# Fitting a nanobody to a TPR repeat protein

A protein surface that mixes exposed aromatic rings with acidic side chains poses an awkward problem. A binder has to cover the greasy patches while offering polar partners to any charges it takes out of water. The site here, on a TPR repeat protein from Marinobacter, was such a surface, built mostly from helices.

The target sequence, possibly a single domain of the protein: MVHRFRPSWLSGLLVLLWLTGCAGPSVTPEAHPKPEPDPVKAAELAEQGKAAWDSGEADQAIEDWTQAVRLNPADATTINNLALALADRHDYEAAADFLKQGIAESPGVPELHYNLAVISELYLLDLKTALSQYRAYEALSTEEDADVAGWIADLKRRLEE

The starting nanobody (VHH): QVQLQESGGGLVQAGGSLRLSCAASGHLSSVYVMGWFRQAPGKEREFVGAIRLLGGSTSYADSVKDRFTISRDNAKNTVYLEMNNLKPEDTAVYYCAARSLFVLGFRGEEGYDYWGQGTQVTVSS

This is the structural model for those sequences.
């Protein structure tokens, strides 16, 4: 016999009830907002995220890398990859937020400043942050970057500095 | 899985110019730096230059700075190496390379996940 009255609403409600059933009383004692650092597990998740990314599983990569960064906030490489993956799917606010967190932990990593500057300038239209971050990148870089120097000069004119 | 195909190599007189192309195909959203390396006979492969796909900032080895320019055609997923004022010392196999993971710095080849097969550039005196 064919069940011709299984609407998608019932399937969605069943999934929701399962999820709400799992999210019943939120009195579970392990509900910590920030986990203890675990660099070994973080490295495993970072590698899993890379494998997912290379196979085209962008959502899985972002999930794995988000967990990795929570367990090792000092992993500037994984933070940078996470931010670029978020930017690739046009989630520029989240990308910038992770880059800011990465800069707070690893302020001496030039690439975090470069990417935050570019995202701020081109996608968030936050020119003050862009200028500040390009300057930080330039101060940290061991090499002259004529492109960034030109972008700084342009931003100074646009901001009348 | 990213595939890289170089083209544009050949023989050129000293002082001349060549433009190399690197066409990328496959899972391109995973690539955020593209670079050029070269290997002369009997020497180790060395960095030539790279471009960040986000924002387009470039970096060059000192030996080629002011003579070589990297550019990108966003519509064609192609990166170019324009080589001007070529010298016999520029004779090498030129490789295109790409990174899907950021490693701090981009001059070391160990950070590049994907490589082309190379194109020969020969500069005669």
């Amino acid at each position: 016999m064919v069940h011709r009255f299984r609407p998608s609403w019932l399937s969605g409600l069943l999934v929701l009830l399962w999820l709400t059933g799992c999210a019943g009383p939120s009195v579970t004692p392990e509900a910590h907002p920030k986990p203890e650092p675990d660099p070994v597990k973080a490295a495993e998740l970072a590698e899993q995220g890379k494998a997912a990314w290379d196979s085209g599983e962008a959502d899985q990569a972002i999930e794995d890398w988000t967990q990795a960064v929570r367990l090792n906030p000092a992993d500037a490489t994984t933070i940078n990859n996470l931010a670029l993956a978020l930017a690739d799917r046009h989630d520029y606010e989240a990308a910038a937020d992770f880059l800011k967190q990465g800069i707070a932990e690893s302020p001496g990593v030039p690439e975090l400043h470069y990417n935050l500057a570019v995202i701020s300038e081109l996608y968030l239209l936050d020119l003050k942050t862009a200028l500040s971050q390009y300057r930080a990148y330039e101060a940290l870089s061991t090499e002259e970057d004529a492109d960034v120097a030109g972008w700084i000069a342009d931003l100074k004119r646009r901001l009348e500095e | 899985q990213v595939q890289l195909q170089e083209s544009g190599g050949g023989l050129v007189q000293a002082g001349g110019s060549l433009r190399l192309s690197c066409a990328a195909s496959g899972h391109l959203s995973s690539v955020y730096v593209m670079g050029w390396f070269r290997q002369a006979p009997g020497k180790e492969r060395e960095f030539v230059g790279a471009i960040r796909l986000l924002g387009g900032s470039t970096s060059y080895a000192d030996s080629v700075k002011d003579r070589f320019t990297i550019s990108r055609d966003n519509a064609k997923n192609t990166v170019y190496l324009e080589m001007n004022n070529l010298k016999p010392e520029d004779t090498a196999v030129y490789y295109c390379a790409a990174r899907s993971l950021f490693v701090l710095g981009f001059r070391g080849e160990e950070g590049y996940d994907y490589w082309g097969q190379g194109t020969q550039v020969t500069v005669s005196s």

Residues are numbered sequentially along each chain, with no antibody numbering scheme. All structures and binding effects described here were computed, not observed in an experiment.

At the start, the binder's CDR1 lay against target W53 and L84, CDR2 sat around target Y114, and CDR3 reached target K50, W65 and N81. A script chose the changes, applying them each time to the best design so far, called the reference.

## The CDR3 loop

The first design changed L to F at position 101 and L to G at position 104. Binder L101 had packed against target K50, W65 and N81, while L104 only grazed T77 and V109. Predicted affinity increased, and this design became the reference. F101 kept the leucine's partners, G104 made no lasting contact, and binder V103 settled on target T77 as F102 left N80. A ring may suit the pocket beside W65, or glycine may have relaxed the loop; the two effects were not separated.

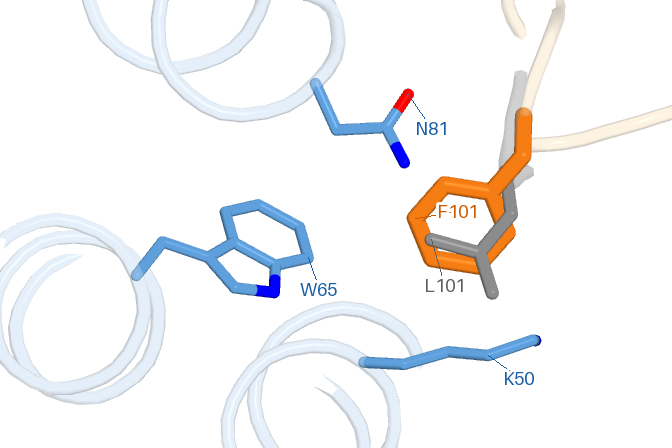
L to F at position 101 beside target K50, W65 and N81, with the old side chain gray, the new one orange and target residues blue. Throughout, dashed lines are the polar contacts of just the one model drawn; the discussion ignores those that don't recur across predictions.

Next came G to N at position 111, where the glycine had no stable contact with the target. Predicted affinity was essentially unchanged, so the reference stayed. The asparagine found no partner either, and only small shifts appeared elsewhere in the loop.

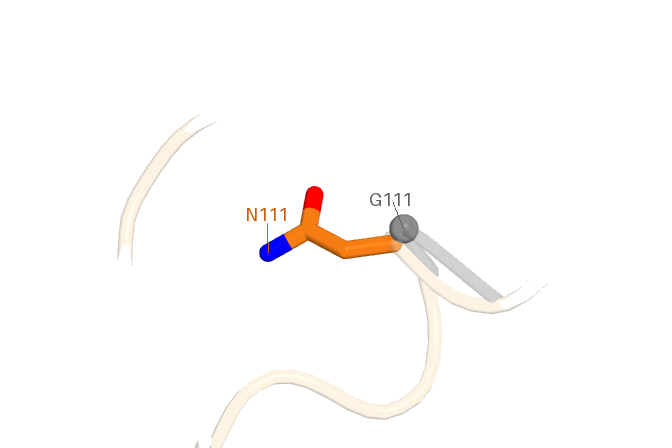
G to N at position 111, with no target residue near enough to draw.

Binder F106, whose backbone hydrogen-bonded to target E143, was then changed to R. Predicted affinity decreased sharply. The nanobody took a different pose, with the arginine just brushing target Y137 and D145. Although a positive charge might seem suited to this acidic area, the phenylalanine may have been supporting the shape of CDR3.

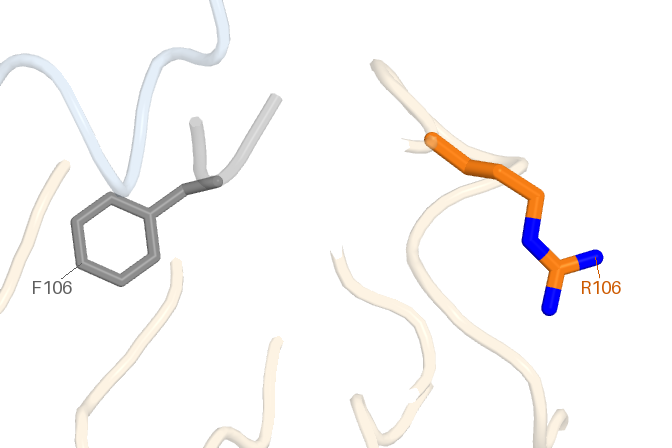
F to R at position 106, with the old binder laid onto the new pose and no target residue within drawing range.

Changing G to N at position 105 replaced a residue that lightly touched target E143. Predicted affinity held about level, and the change was not kept. N105 had no persistent contact, suggesting that the original touch mattered little.

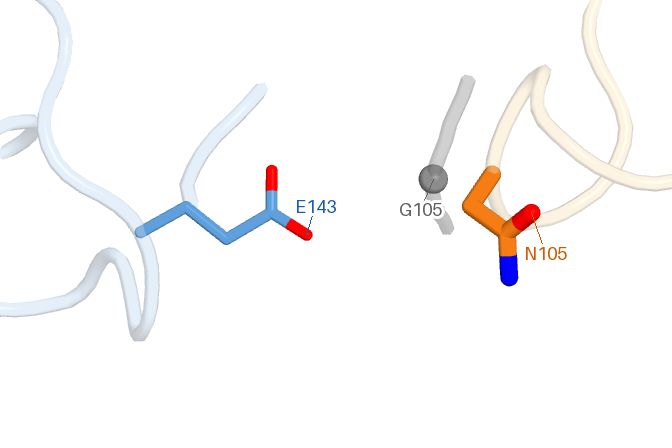
G to N at position 105, near target E143.

## The flanks of CDR1 and CDR3

One design combined V to L at position 31, M to V at position 34 and R to I at position 99. None of the old residues had held a contact with the target. Predicted affinity was higher, and all three changes entered the reference. The new residues also stayed off the target, though binder F101 now packed on target T77 in place of V103. Better internal support for the loops is possible, but the contacts did not explain the gain or single out a change.

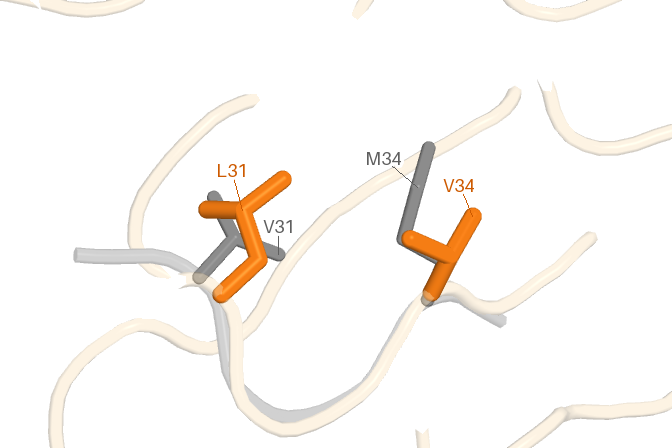
V to L at position 31 and M to V at position 34, with no target residue close enough to show.

## The CDR2 turn and the pockets beside it

The following design changed L to F at position 54, G to R at position 55 and F to H at position 102. Binder L54 had packed on target N115, V118 and I119, its backbone hydrogen-bonded to Y114. G55 had skimmed target Y114, V118 and W151, while F102 packed on E111 and made a backbone hydrogen bond to N81.

Predicted affinity was much lower. F54 reached further, to target L84, A87 and Y123, and R55 gained packing, a salt bridge to E121 and a hydrogen bond to Y134. However, H102 barely reached the target, and binder S57 and S100 lost their backbone hydrogen bonds to target Y114 and W53. The added contacts apparently could not repay these losses.

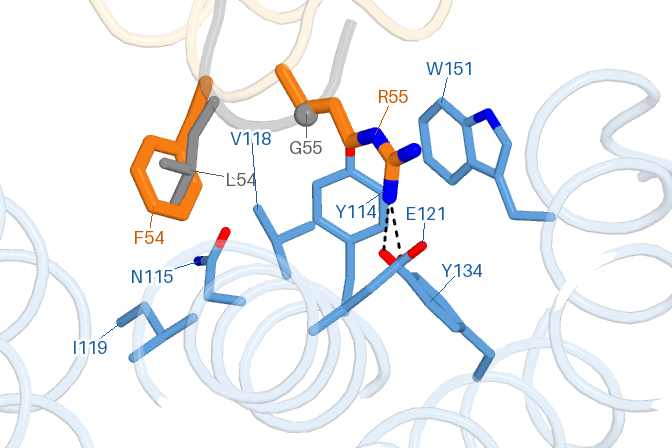
L to F at position 54 and G to R at position 55, among target Y114, N115, V118, I119, E121, Y134 and W151.

G to I at position 55 was tried alone, at that same lightly touching glycine. Predicted affinity decreased steeply, and no reliable pose emerged. Glycine allows backbone angles that a branched residue resists, which may matter in this turn.

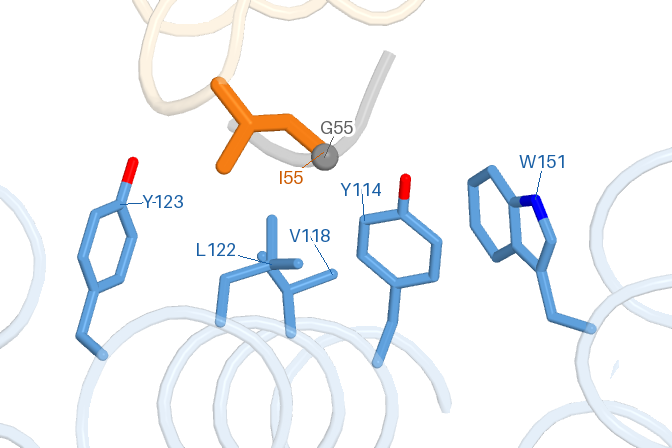
G to I at position 55, with target Y114, V118, L122, Y123 and W151.

Another design paired G to R at position 55 with F to P at position 102, again replacing the glycine near target W151 and the phenylalanine held at N81 and E111. Predicted affinity was far lower. R55 formed its salt bridge with target E121, but binder L54 and S57 both lost their backbone hydrogen bonds to Y114. P102, which has no backbone NH and no aromatic ring, hardly touched the target. Either change could have contributed.

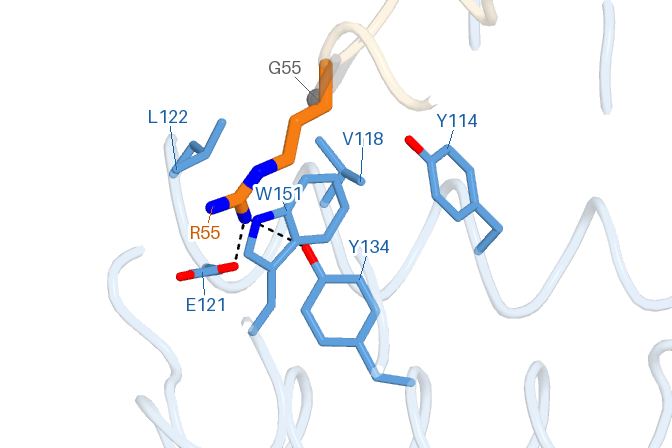
G to R at position 55, surrounded by target Y114, V118, E121, L122, Y134 and W151.

In CDR3, F to H at position 101 altered the ring that packed on target K50, W65, T77 and N81. Predicted affinity stayed about the same, and the reference kept F101. Histidine retained only K50, but binder F102 picked up target T77, L54 reached L84 and S100 hydrogen-bonded to D54. These adjustments may have compensated for the smaller, more polar ring.

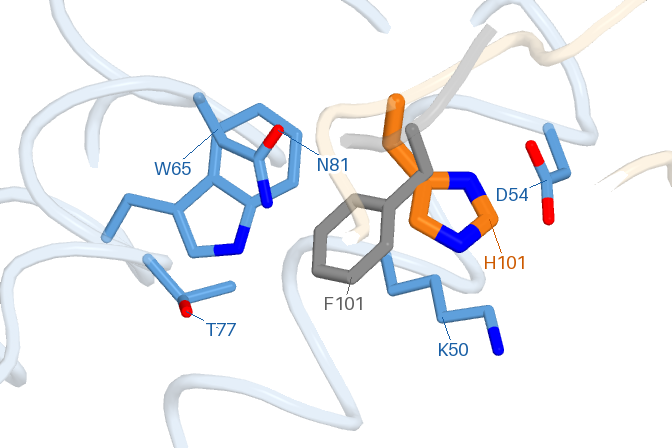
F to H at position 101, alongside target K50, D54, W65, T77 and N81.

G to H at position 55 placed a ring where glycine had grazed target Y114, V118 and W151. Predicted affinity decreased. H55 packed on target V118, L122 and W151, yet binder L54 lost both its bond to Y114 and its packing on I119, and R52 lost its hydrogen bond to Y137. As with isoleucine and arginine, a side chain here seemed to unsettle the turn.

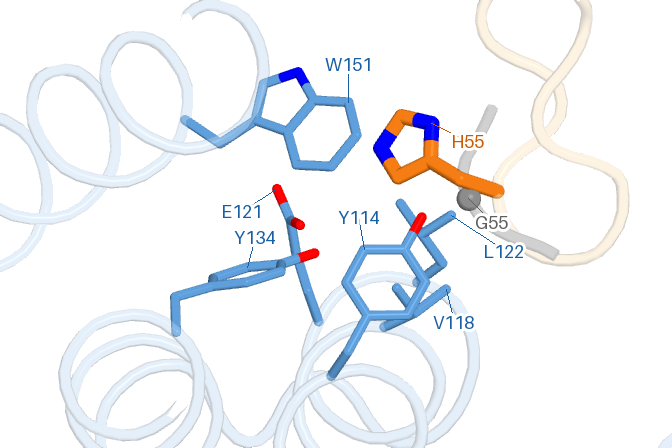
G to H at position 55, facing target Y114, V118, E121, L122, Y134 and W151.

Then came Y to A at position 32 with S to D at position 57. Binder Y32 had packed on target L84. S57 had rested on target Y114 and W151, hydrogen-bonding to Y114 through its backbone and also to D145. Predicted affinity was lower. Alanine scarcely reached L84, and the aspartate kept the serine's packing but sat close to the like charges of target D145 and D147. Binder R52 also lost its salt bridge to E111. Repulsion and lost packing were both plausible causes.

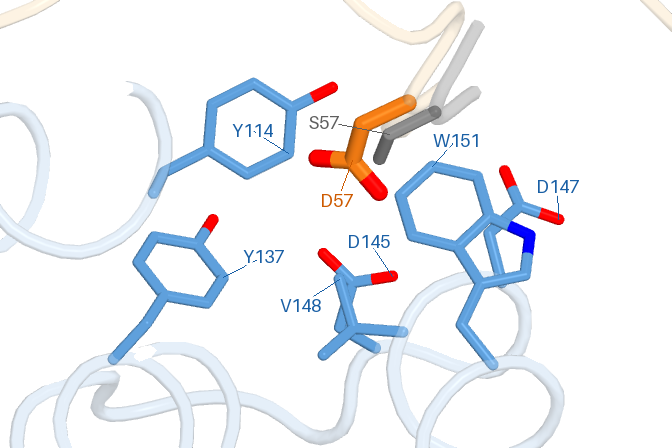
S to D at position 57, near target Y114, Y137, D145, D147, V148 and W151.

Binder G56, in slight contact with target Y114, D147 and W151, was changed to I. There was a large decrease in predicted affinity. The isoleucine touched those residues no more firmly, and neighboring S57 lost its backbone bond to Y114 and its packing on W151. New hydrogen bonds elsewhere, including some to target D54, did not make up for it. This glycine, too, probably helped shape the turn.

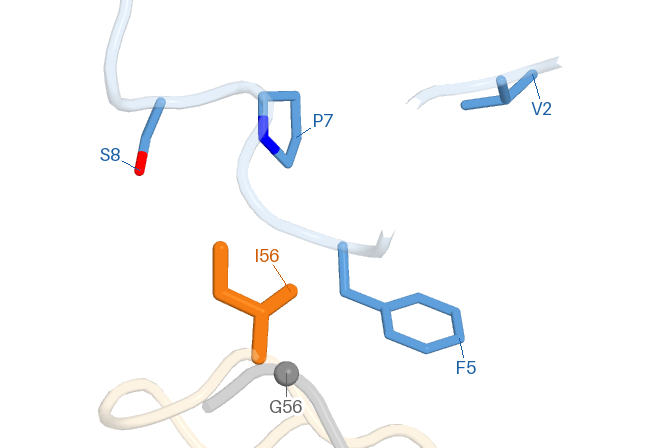
G to I at position 56, with target V2, F5, P7 and S8.

## CDR1, the W53 face and the acidic patch

One design joined Y to V at position 32, S to T at position 100 and F to K at position 106. Binder Y32 had packed on target L84, the S100 backbone had hydrogen-bonded to W53, and F106 now only brushed E111. Predicted affinity was much lower, with no trustworthy pose to inspect. The earlier result with arginine cast suspicion on position 106, but the other changes could have shared the cost.

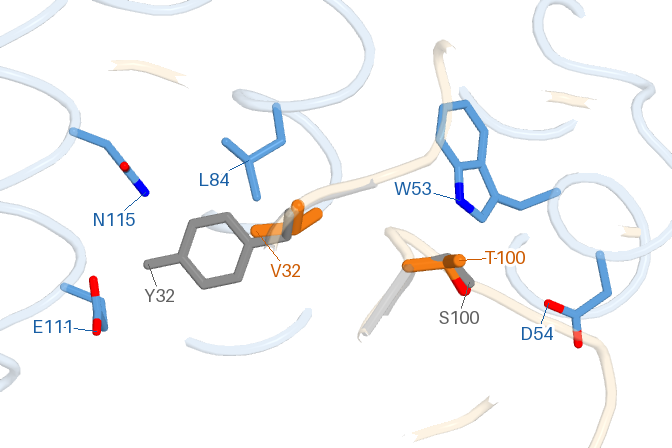
Y to V at position 32 and S to T at position 100, laid onto the earlier design's pose beside target W53, D54, L84, E111 and N115.

L to T at position 28 replaced a CDR1 residue with no regular target contact. Predicted affinity increased, making this design the reference. Threonine did not engage the target either, so contacts offered no explanation. A smaller, more polar residue may simply have suited the loop better.

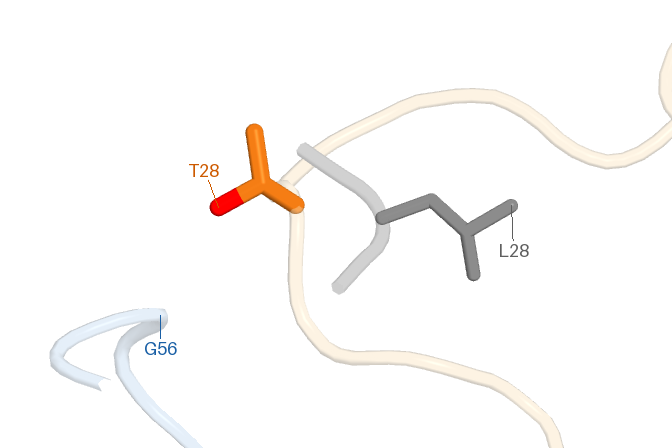
L to T at position 28, near target G56.

The next design changed S to R at position 30, R to P at position 52 and L to D at position 54. Binder S30 had packed on target W53 and hydrogen-bonded to D88. R52 had formed salt bridges with target E111 and D145, packed on Y114 and hydrogen-bonded to Y137, while L54 covered N115, V118 and I119. Predicted affinity decreased greatly, and the complex could not be modelled with confidence. Removing the cation from an acidic patch and putting an anion against a greasy one were both likely to be costly.

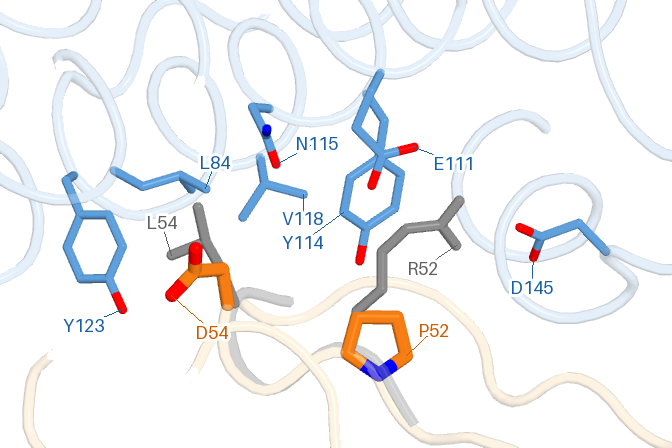
L to D at position 54 and R to P at position 52, laid onto the earlier design's pose among target L84, E111, Y114, N115, V118, Y123 and D145.

S to R at position 30 was also combined with S to F at position 29 and S to E at position 59. Of these serines, only S30 had steady partners, target W53 and D88. Predicted affinity was lower. R30 stayed on W53 and formed a salt bridge with D88, which F29 merely grazed, while E59 came close to target E143. That repulsion may have outweighed the salt bridge, though no change was tested alone.

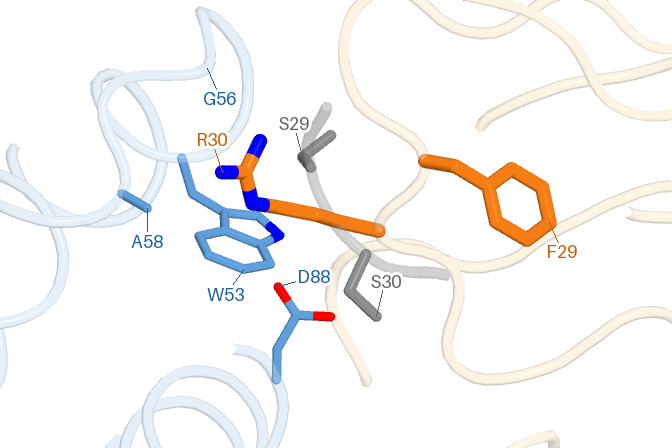
S to R at position 30 and S to F at position 29, with target W53, G56, A58 and D88.

R to H at position 52 replaced just the arginine that spanned target E111, Y114, Y137 and D145. Predicted affinity decreased. Histidine still packed on Y114 and hydrogen-bonded to E111, but the salt bridges and the link to Y137 disappeared. Shorter and mostly neutral, it was probably unable to serve both acids.

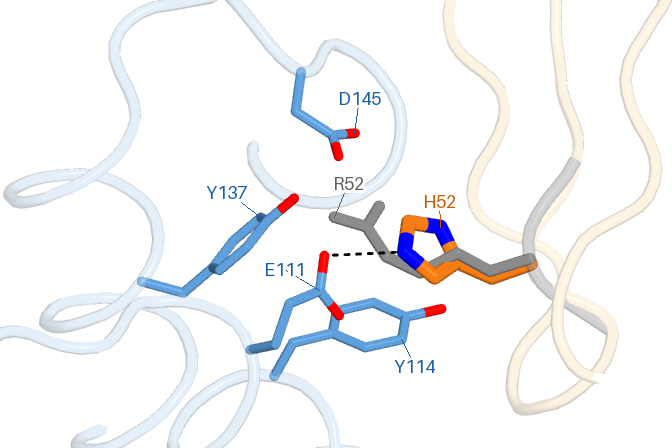
R to H at position 52, beside target E111, Y114, Y137 and D145.

A further design changed L to W at position 54 and F to I at position 101. The leucine had lain on target N115, V118 and I119, and the phenylalanine on K50, W65, T77 and N81. Predicted affinity was far lower. W54 kept the backbone bond to Y114 but packed on target L84, A87 and Y123 instead, while I101 traded K50 and T77 for W53 and L84. Since position 101 had accepted leucine and histidine, the oversized tryptophan was the likelier cause, though this was not isolated.

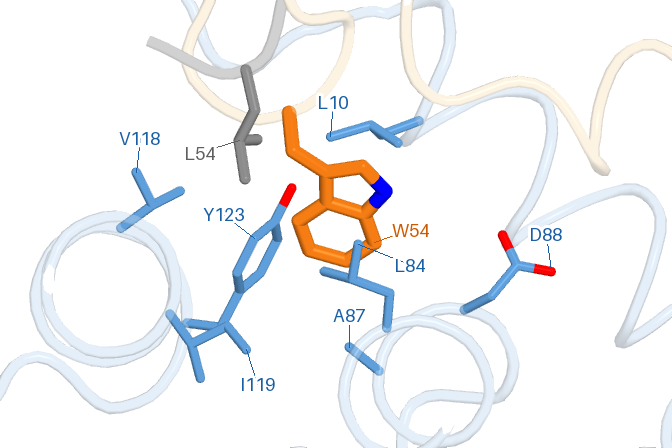
L to W at position 54, among target L10, L84, A87, D88, V118, I119 and Y123.

## What this target wants

The best design overall was the reference completed by L to T at position 28. It also carried L31, V34, I99, F101 and G104, had a confidently modelled interface, and showed much higher predicted affinity than the start.

Its sequence: QVQLQESGGGLVQAGGSLRLSCAASGHTSSLYVVGWFRQAPGKEREFVGAIRLLGGSTSYADSVKDRFTISRDNAKNTVYLEMNNLKPEDTAVYYCAAISFFVGGFRGEEGYDYWGQGTQVTVSS

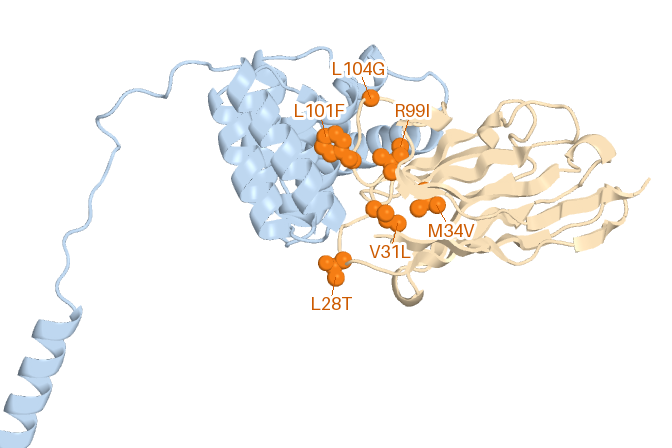
The final complex, with the target pale blue, the binder pale orange and side chains that differ from the start as orange spheres.

The predictions favored keeping CDR2 intact. That meant a long cation at binder position 52 for target E111 and D145, a leucine-sized hydrophobe at 54 for V118 and I119, and glycines at 55 and 56. Small, neutral S57 and T58 supplied hydrogen bonds to target D145 and D147, while the backbone at 54 and 57 held Y114.

Across the rest of the site, the favored design placed binder S30 and S100 against target W53, and Y32 against L84, E111 and N115. Phenylalanine at 101 covered the pocket by target W65, although histidine did about as well, and F102 linked N81 and E111. Of the retained changes, only F101 made steady target contact, so residues outside the interface also deserved attention.

The predictions disfavored side chains in the glycine turn and a positive charge in place of F106. Less certainly, because these came in combination, they disfavored large rings or an acid at 54, loss of the phenylalanine at 102, and acids at 57 or 59 facing the target's own. New contacts counted for little when the backbone hydrogen bonds to target Y114 were lost along the way.